# Designing a minibinder for a Mesonia NAD(P)H-dependent oxidoreductase

This site on the NAD(P)H-dependent oxidoreductase from Mesonia poses a problem of mixed chemistry. A strand offers backbone groups for hydrogen bonding, while the helix beside it carries oily side chains among acidic ones. A binder has to cover this surface without stranding polar groups away from water.

The starting design is a minibinder of 79 residues. A script chooses mutations, and each variant is built on the running best and compared with it. Every structure and outcome here comes from computation, and none from experiment.

Target sequence: MRILGISGSTQEEGTNHKLLRAIGIAVENPTTFTIENQINNIPLFSLKRLENPQKQIQQLKENIDQAQLVIICTPEYLHNIPAALKNILEWCTASGEFYQKKVLPITFTPKEPRGEMAMRSFLQSLKALKCNIKTHLNLYHQDVLLNDKSLQLKPETKEMILASIDLYQ

Starting binder sequence: MTISFDFEDNEDRLDQFREALTELIREELPPDGDFEVVVERRGTTLTITVDVEDDDEESREALEELARLVLRIAREVDR

This is the structural model for those sequences.
Amino acid sequence: MRILGISGSTQEEGTNHKLLRAIGIAVENPTTFTIENQINNIPLFSLKRLENPQKQIQQLKENIDQAQLVIICTPEYLHNIPAALKNILEWCTASGEFYQKKVLPITFTPKEPRGEMAMRSFLQSLKALKCNIKTHLNLYHQDVLLNDKSLQLKPETKEMILASIDLYQ
Amino acid sequence: MTISFDFEDNEDRLDQFREALTELIREELPPDGDFEVVVERRGTTLTITVDVEDDDEESREALEELARLVLRIAREVDR
């Protein structure tokens, strides 16, 4: 299965990116896992830009279109998903890369209940795009072993993430 | 951590999933309380909350088995 990981965080070395890397290590052959690391560079959606889209926008759309599962890990900014992540969804509305796309939404935040408001809003947008969502996860810092340099999944967290991925097989 | 499933307008499937998962948790997982598993309905969403209070090997093994049970039941309901 070809999996694309997207971090909604604007922090390339942030905790949501570290989580995606840990998920990528946990998945096994023949599953492939790639991380989209360019969302900060995607210009704001506009109808004018849609007429002559920049190369990085076309590459993003191609990467999403080729993925069999998109895993999206996001923090919660102001009770919602980050603007950069929302922008990705807007870019893909007219061209439909998310139509029937298998998506596993994950919030990753310091502590319960932070992330629940973002997930609610996120699911509304994904449903409007007609994504195929079988489950979603709310994860917290206590579910991982996190230090300044790395993140390791606790065994129970790893098994739950792998089980969630298997639902999309 | 929390894993959730949205059943939208299919309350019969939600109830099937809730009953099956609740029964398997009671039968397959130790009742000791070194960890907490709560299955609850929130609107059209079924939510399983897992909190680990004790970081011992028995609790980790039980929760790994929980992940497998959730997957098995979710696949049966998805048919």
């Amino acid at each position: 299965m070809r999996i694309l990981g997207i971090s909604g965080s604007t922090q390339e070395e942030g905790t949501n990116h570290k989580l995606l890397r840990a998920i990528g290590i946990a998945v096994e052959n023949p599953t492939t896992f790639t991380i989209e690391n360019q969302i900060n560079n995607i210009p704001l959606f506009s109808l004018k830009r849609l007429e002559n889209p920049q190369k990085q926008i076309q590459q993003l759309k191609e990467n999403i279109d080729q993925a069999q599962l998109v895993i999206i890990c996001t923090p919660e900014y102001l009770h919602n998903i980050p603007a950069a992540l929302k922008n990705i969804l807007e870019w893909c509305t007219a061209s439909g890369e998310f139509y029937q796309k298998k998506v596993l939404p994950i919030t990753f935040t310091p502590k319960e209940p932070r992330g629940e408001m973002a997930m609610r809003s996120f699911l509304q947008s994904l449903k409007a795009l007609k994504c195929n969502i079988k489950t979603h996860l709310n994860l917290y810092h206590q579910d991982v072993l996190l230090n300044d340099k790395s993140l390791q999944l606790k065994p129970e967290t790893k098994e739950m993430i792998l089980a969630s991925i298997d639902l999309y097989q | 951590m929390t894993i959730s499933f949205d059943f939208e307008d299919n309350e019969d499937r939600l109830d099937q999933f809730r009953e099956a998962l609740t029964e398997l948790i009671r039968e397959e997982l130790p009742p000791d309380g070194d960890f907490e598993v709560v299955v609850e309905r929130r609107g059209t969403t079924l939510t399983i909350t897992v909190d680990v209070e004790d970081d011992d090997e028995e609790s980790r093994e039980a929760l790994e088995e929980l992940a497998r049970l959730v997957l098995r039941i979710a696949r049966e309901v998805d048919r």

## The binder's first and third strands

What does M1Y do at the start of the binder's first strand, where methionine nestles against target L139, E156, T157 and M160 and makes a backbone hydrogen bond to target D143?

Result: Predicted affinity is much lower, and the starting design remains the running best. The variant cannot be placed reliably on the target. A flexible methionine may fit a recess that a rigid tyrosine ring cannot.

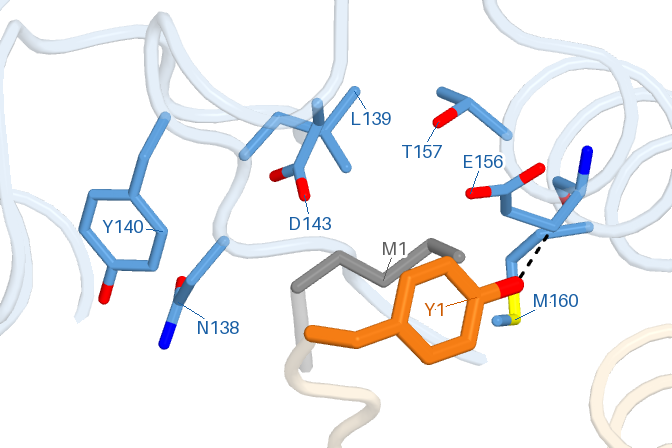
M1Y, with the old side chain gray, the new one orange and target residues, including L139, D143 and M160, blue. Throughout, dashed lines are the polar contacts of just the one model drawn; the discussion ignores those that don't recur across predictions.

On the third strand, binder D51 only grazes target Q142. How does D51H fare?

Result: The variant scores above the starting design, so D51H is carried forward. Histidine forms a hydrogen bond to target E112, and binder R42 gains a salt bridge with target E116. Trading a negative charge for a hydrogen bond donor probably suits this acidic patch.

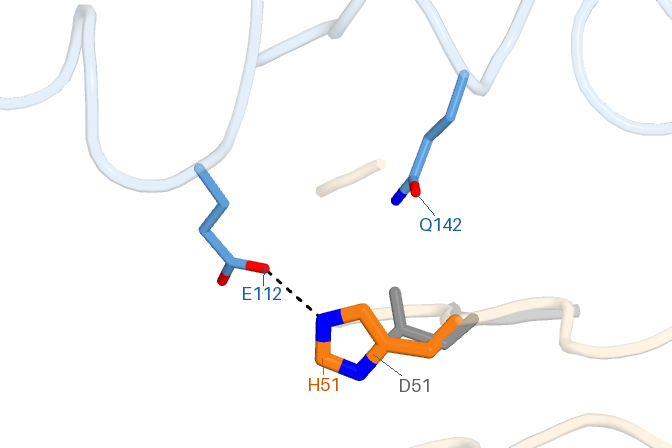
D51H beside target E112 and Q142.

## Across from the target's helix

Binder V52, on the third strand, brushes target E156, and binder L63, on the second helix, rests against the same residue. What follows from V52I and L63F together?

Result: Computed binding goes down, and neither mutation is kept. Both new side chains lie against target E156 and the phenylalanine also reaches target M160, but binder E64 loses touch with target P155. The added bulk may shift the binder's helix, though the effects of the two mutations cannot be separated.

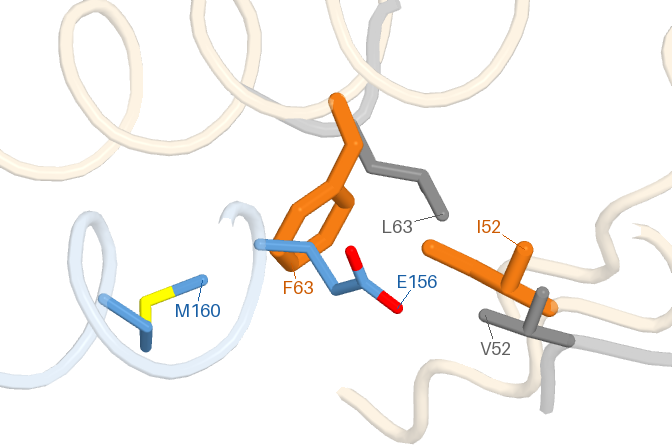
V52I and L63F near target E156 and M160.

Farther along the second helix, binder L71 lies against target A163, D166 and L167. What is the effect of L71K?

Result: The variant is far inferior by the score, so leucine stays. Lysine keeps those neighbors and adds a salt bridge with target D166. Elsewhere, binder H51, E64 and A67 lose their respective contacts with target E112, P155 and M160. In this design, the new charge pair seems to come at the cost of the wider fit.

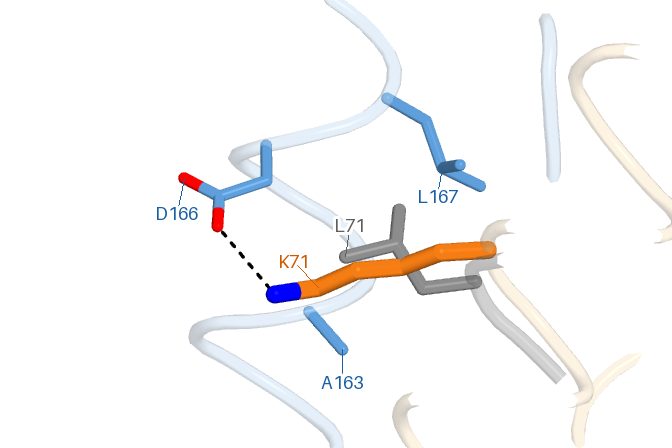
L71K among target A163, D166 and L167.

## The paired strands

Binder S4 sits against target H136, pairs with its backbone and makes a backbone hydrogen bond to target T135. What happens with S4L?

Result: By the model, the variant is much less likely to bind, and it is dropped. No dependable binding arrangement emerges, so its contacts are unknown. Leucine may be too bulky where the two backbones come so close.

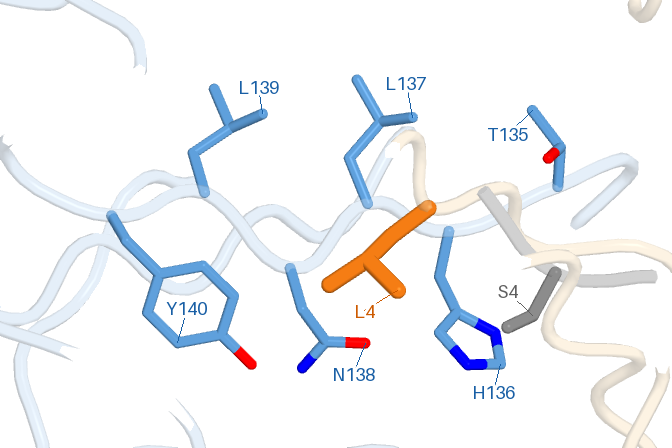
S4L laid onto the earlier design's pose, along target residues T135 to Y140.

Binder T2 shares backbone hydrogen bonding with target N138, while binder I3 leans on target L137 and M160. How do T2Y and I3W perform as a pair?

Result: The pair scores far below the running best and is discarded. The prediction offers no trustworthy placement of the binder. Large rings could disrupt the strand pairing, but either mutation or both might be responsible.

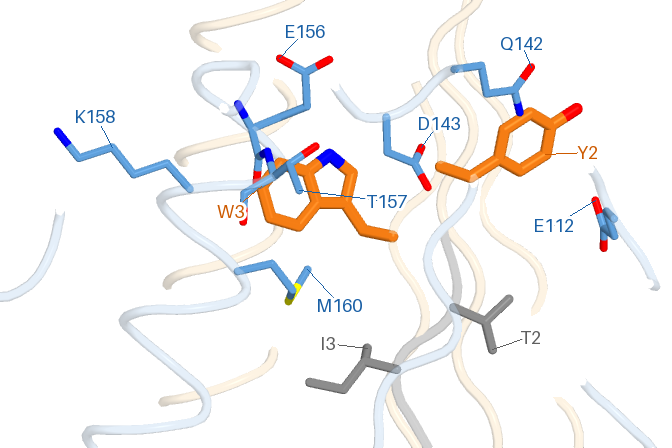
T2Y and I3W laid onto the earlier design's pose, with target residues including E112, D143 and M160.

What about T2W alone, which replaces the threonine paired with target N138 and leaves binder I3 in place?

Result: Computed binding goes down sharply, and threonine is retained. Again the binder's position is uncertain. Although the original hydrogen bonding runs through the backbone, a large side chain plausibly keeps the strands from lining up.

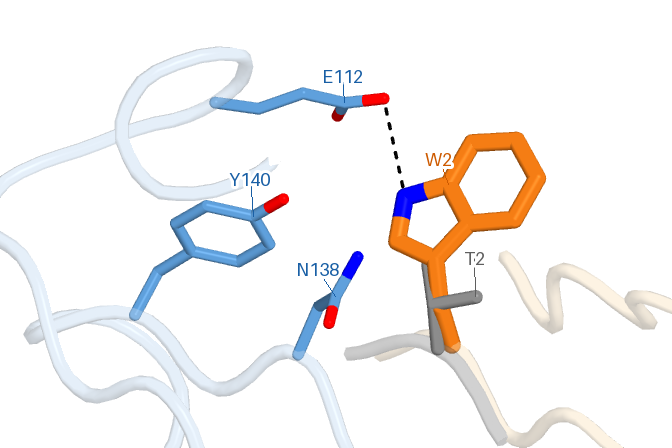
T2W near target E112, N138 and Y140.

## Charges along the second helix

Binder R60 touches target P155, and binder R75 donates a hydrogen bond to the backbone of target D166. What comes of combining R60S and R75K?

Result: Predicted affinity is higher, and both mutations join the running best. Serine forms a hydrogen bond to target E156, lysine makes a salt bridge with target D166, and binder D55 gains one with target K154. Better polar pairing at both ends of the target's helix is a likely reason, but neither mutation can be credited alone.

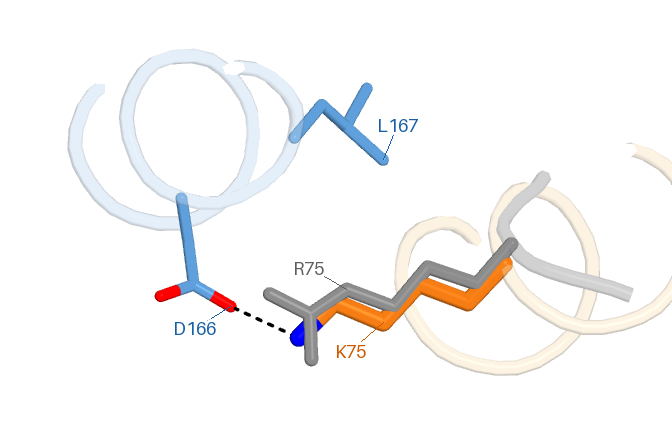
R75K beside target D166 and L167.

Binder E64 lies against target P155 and E159, with its negative charge close to that of E159. What does E64Q change?

Result: The variant is superior by the score and becomes the running best. Glutamine keeps both contacts and also meets target E156. It has nearly the shape of glutamate without the charge, so it probably preserves the fit while relieving repulsion.

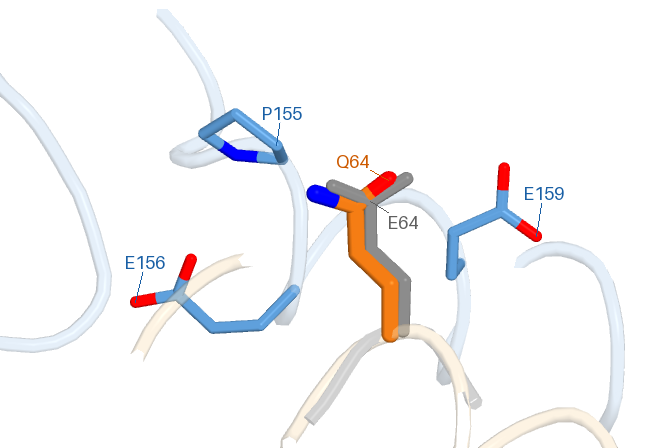
E64Q with target P155, E156 and E159.

## Where the first strand meets the target's strand and helix

Binder F5 spans target T135 on the strand and L167 on the helix. How does F5Y compare?

Result: It scores below the running best and is set aside. Tyrosine touches the same residues, so the contacts do not explain the loss. One possibility is that its hydroxyl is shielded from water without finding a partner.

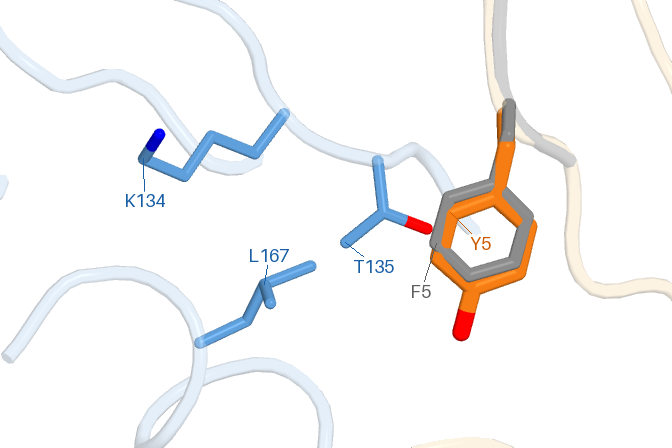
F5Y near target K134, T135 and L167.

What if S4G and F5V come together, replacing the serine against target H136 and the ring against target T135 and L167?

Result: Predicted affinity is far lower, and neither mutation goes forward. Glycine keeps the backbone hydrogen bonds but loses the packing against target H136, and valine only skims target K134 and T135. Binder D6 gains backbone pairing with target K134, while binder M1 loses its hydrogen bond to target D143. Strand pairing apparently needs the support of side chains.

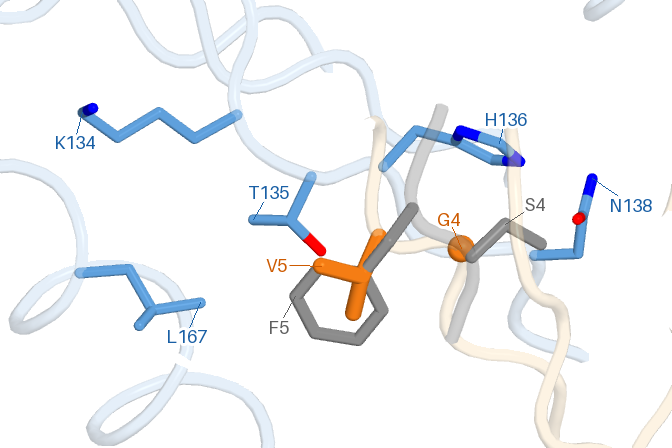
S4G and F5V with target residues including T135, H136 and L167.

## The third strand at the rim

In the running best, binder V52 has no lasting contact with the target. What does V52K do?

Result: The variant scores about level with the running best and is not adopted. Lysine forms a salt bridge with target E156 but also approaches the positive charge of target K154. Attraction and repulsion may cancel.

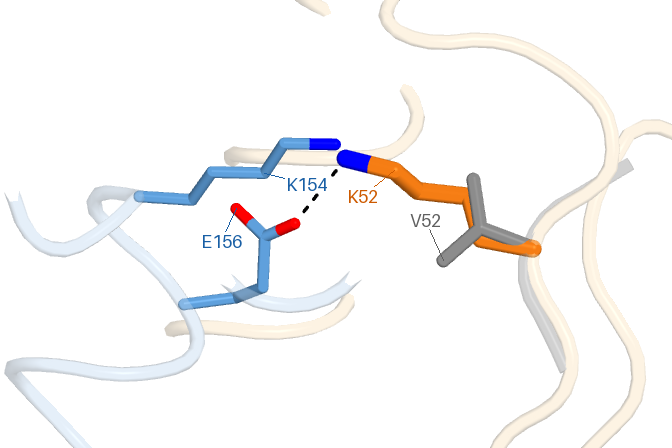
V52K near target K154 and E156.

Nearby, binder V50 also lacks a consistent partner on the target. How does V50I fare?

Result: Computed binding is essentially unchanged, so valine stays. Isoleucine just reaches target M160, a touch that is probably too light to matter.

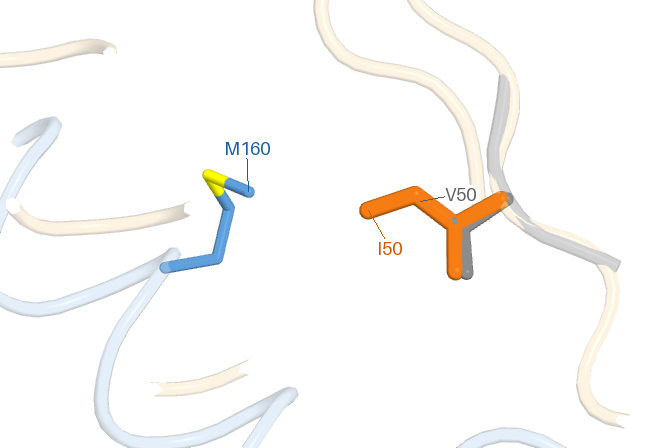
V50I beside target M160.

## Around target L167

Binder L71 still rests on target A163, D166 and L167. What does L71K do now that R60S, E64Q and R75K are present?

Result: Predicted affinity is about the same this time, and leucine is kept. Lysine touches target A163 and forms a salt bridge with target D166, while binder K75 takes over its contact with target L167. The contact losses seen earlier do not recur. The intervening mutations may steady the helix, which suggests that the cost of a mutation depends on the design around it.

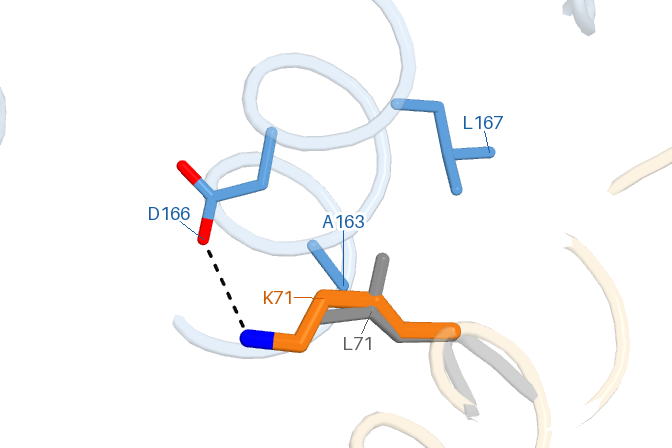
L71K with target A163, D166 and L167.

What is the effect of F5V by itself, replacing the ring that lies against target T135 and L167 while binder S4 remains?

Result: The variant is less likely to bind, by the model, and is not kept. Valine makes only glancing contact with target K134 and T135, and binder A74 parts from target L167. New hydrogen bonds from binder S4 and D6 to target H136 and K134, respectively, seem unable to make up for the ring. The loss is smaller than with S4G included, suggesting that glycine adds a cost in that pair.

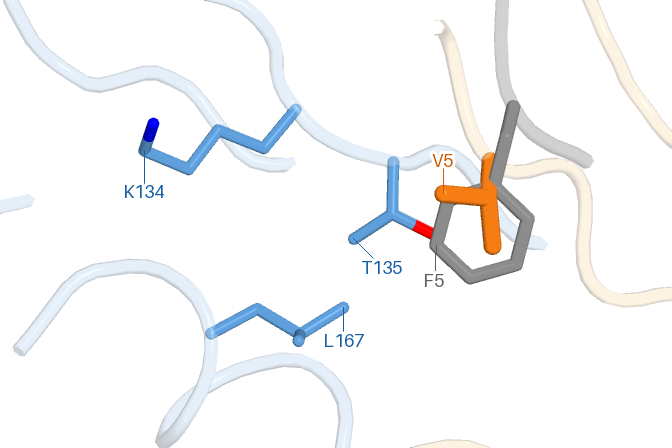
F5V near target K134, T135 and L167.

## The loop, first helix and third strand

In a binder loop, D55 forms a salt bridge with target K154 while lying near the like charge of target E156. What follows from D55E?

Result: Computed binding holds about steady, and aspartate remains. Glutamate keeps the salt bridge and lies along target K154, while binder T2 loses its packing against target N138. With the charge preserved, the extra length appears to matter little.

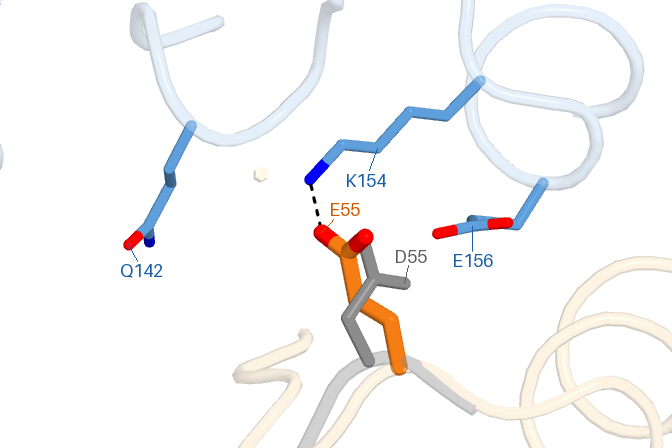
D55E with target Q142, K154 and E156.

Binder E19, on the first helix, makes no sustained contact with the target. What happens with E19T?

Result: The variant is about as likely to bind, by the model, and the running best stands. Threonine finds no regular partner either, presumably because this position is too far from the interface.

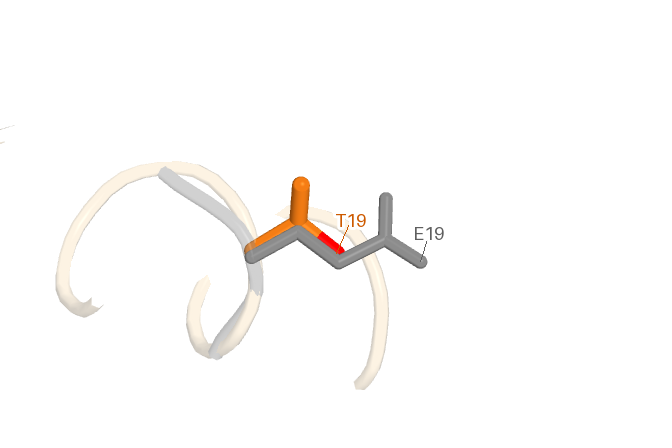
E19T, with no target residue close enough to be drawn.

Neither T47 nor V52 on the binder's third strand stays in contact with the target. How do T47V and V52K perform together?

Result: They score roughly the same as the running best, and neither is carried forward. The new valine remains unengaged, while lysine lies against target E156 and forms a salt bridge with it, again close to target K154. As with V52K alone, the charge effects may offset each other.

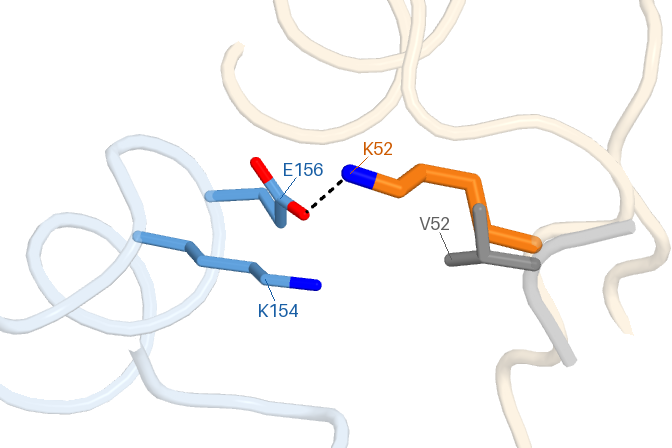
V52K beside target K154 and E156.

## The whole interface

The best design overall carries D51H, R60S, E64Q and R75K. It scores far above the starting design, and its interface is predicted with confidence.

Final binder sequence: MTISFDFEDNEDRLDQFREALTELIREELPPDGDFEVVVERRGTTLTITVHVEDDDEESSEALQELARLVLRIAKEVDR

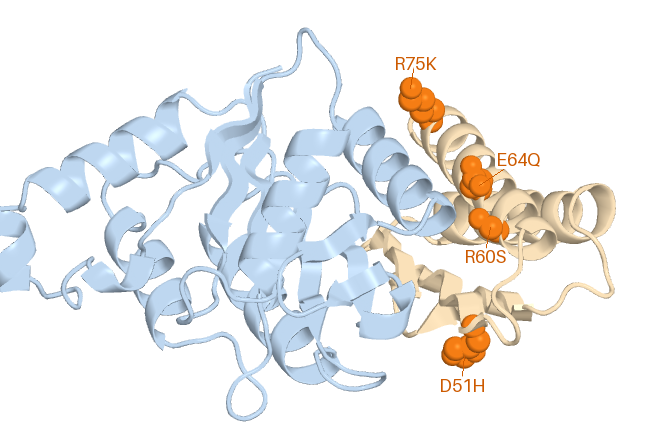
The final complex, with the target pale blue, the binder pale orange and side chains that differ from the start as orange spheres.

The predictions favor a binder whose first strand pairs with the backbone of target H136 and N138, supported by side chains of the original sizes. Binder M1, I3 and F5 supply hydrophobic packing, with flexible methionine preferred to tyrosine at position 1 and phenylalanine to tyrosine or valine at position 5. Between them, small T2 and S4 are preferred to bulky replacements. On the second helix, binder L66, A67, L71 and A74 cover target M160, A163 and L167, and lysine at position 71 is tolerated only in the later design.

Around this core, the predictions favor partners for the target's acids: a hydrogen bond donor at binder position 51 for target E112, a neutral amide at 64 beside target E159 and, tested only together, serine at 60 and lysine at 75 for target E156 and D166. Binder D6, D55 and D78 pair with target K127, K154 and K134, respectively.

By the model, the things to avoid are crowding the first strand, stripping its packing, enlarging binder positions 52 and 63 together, and placing an acid against target E159. An added contact does not by itself raise predicted affinity, particularly when it comes with a nearby like charge or with losses elsewhere.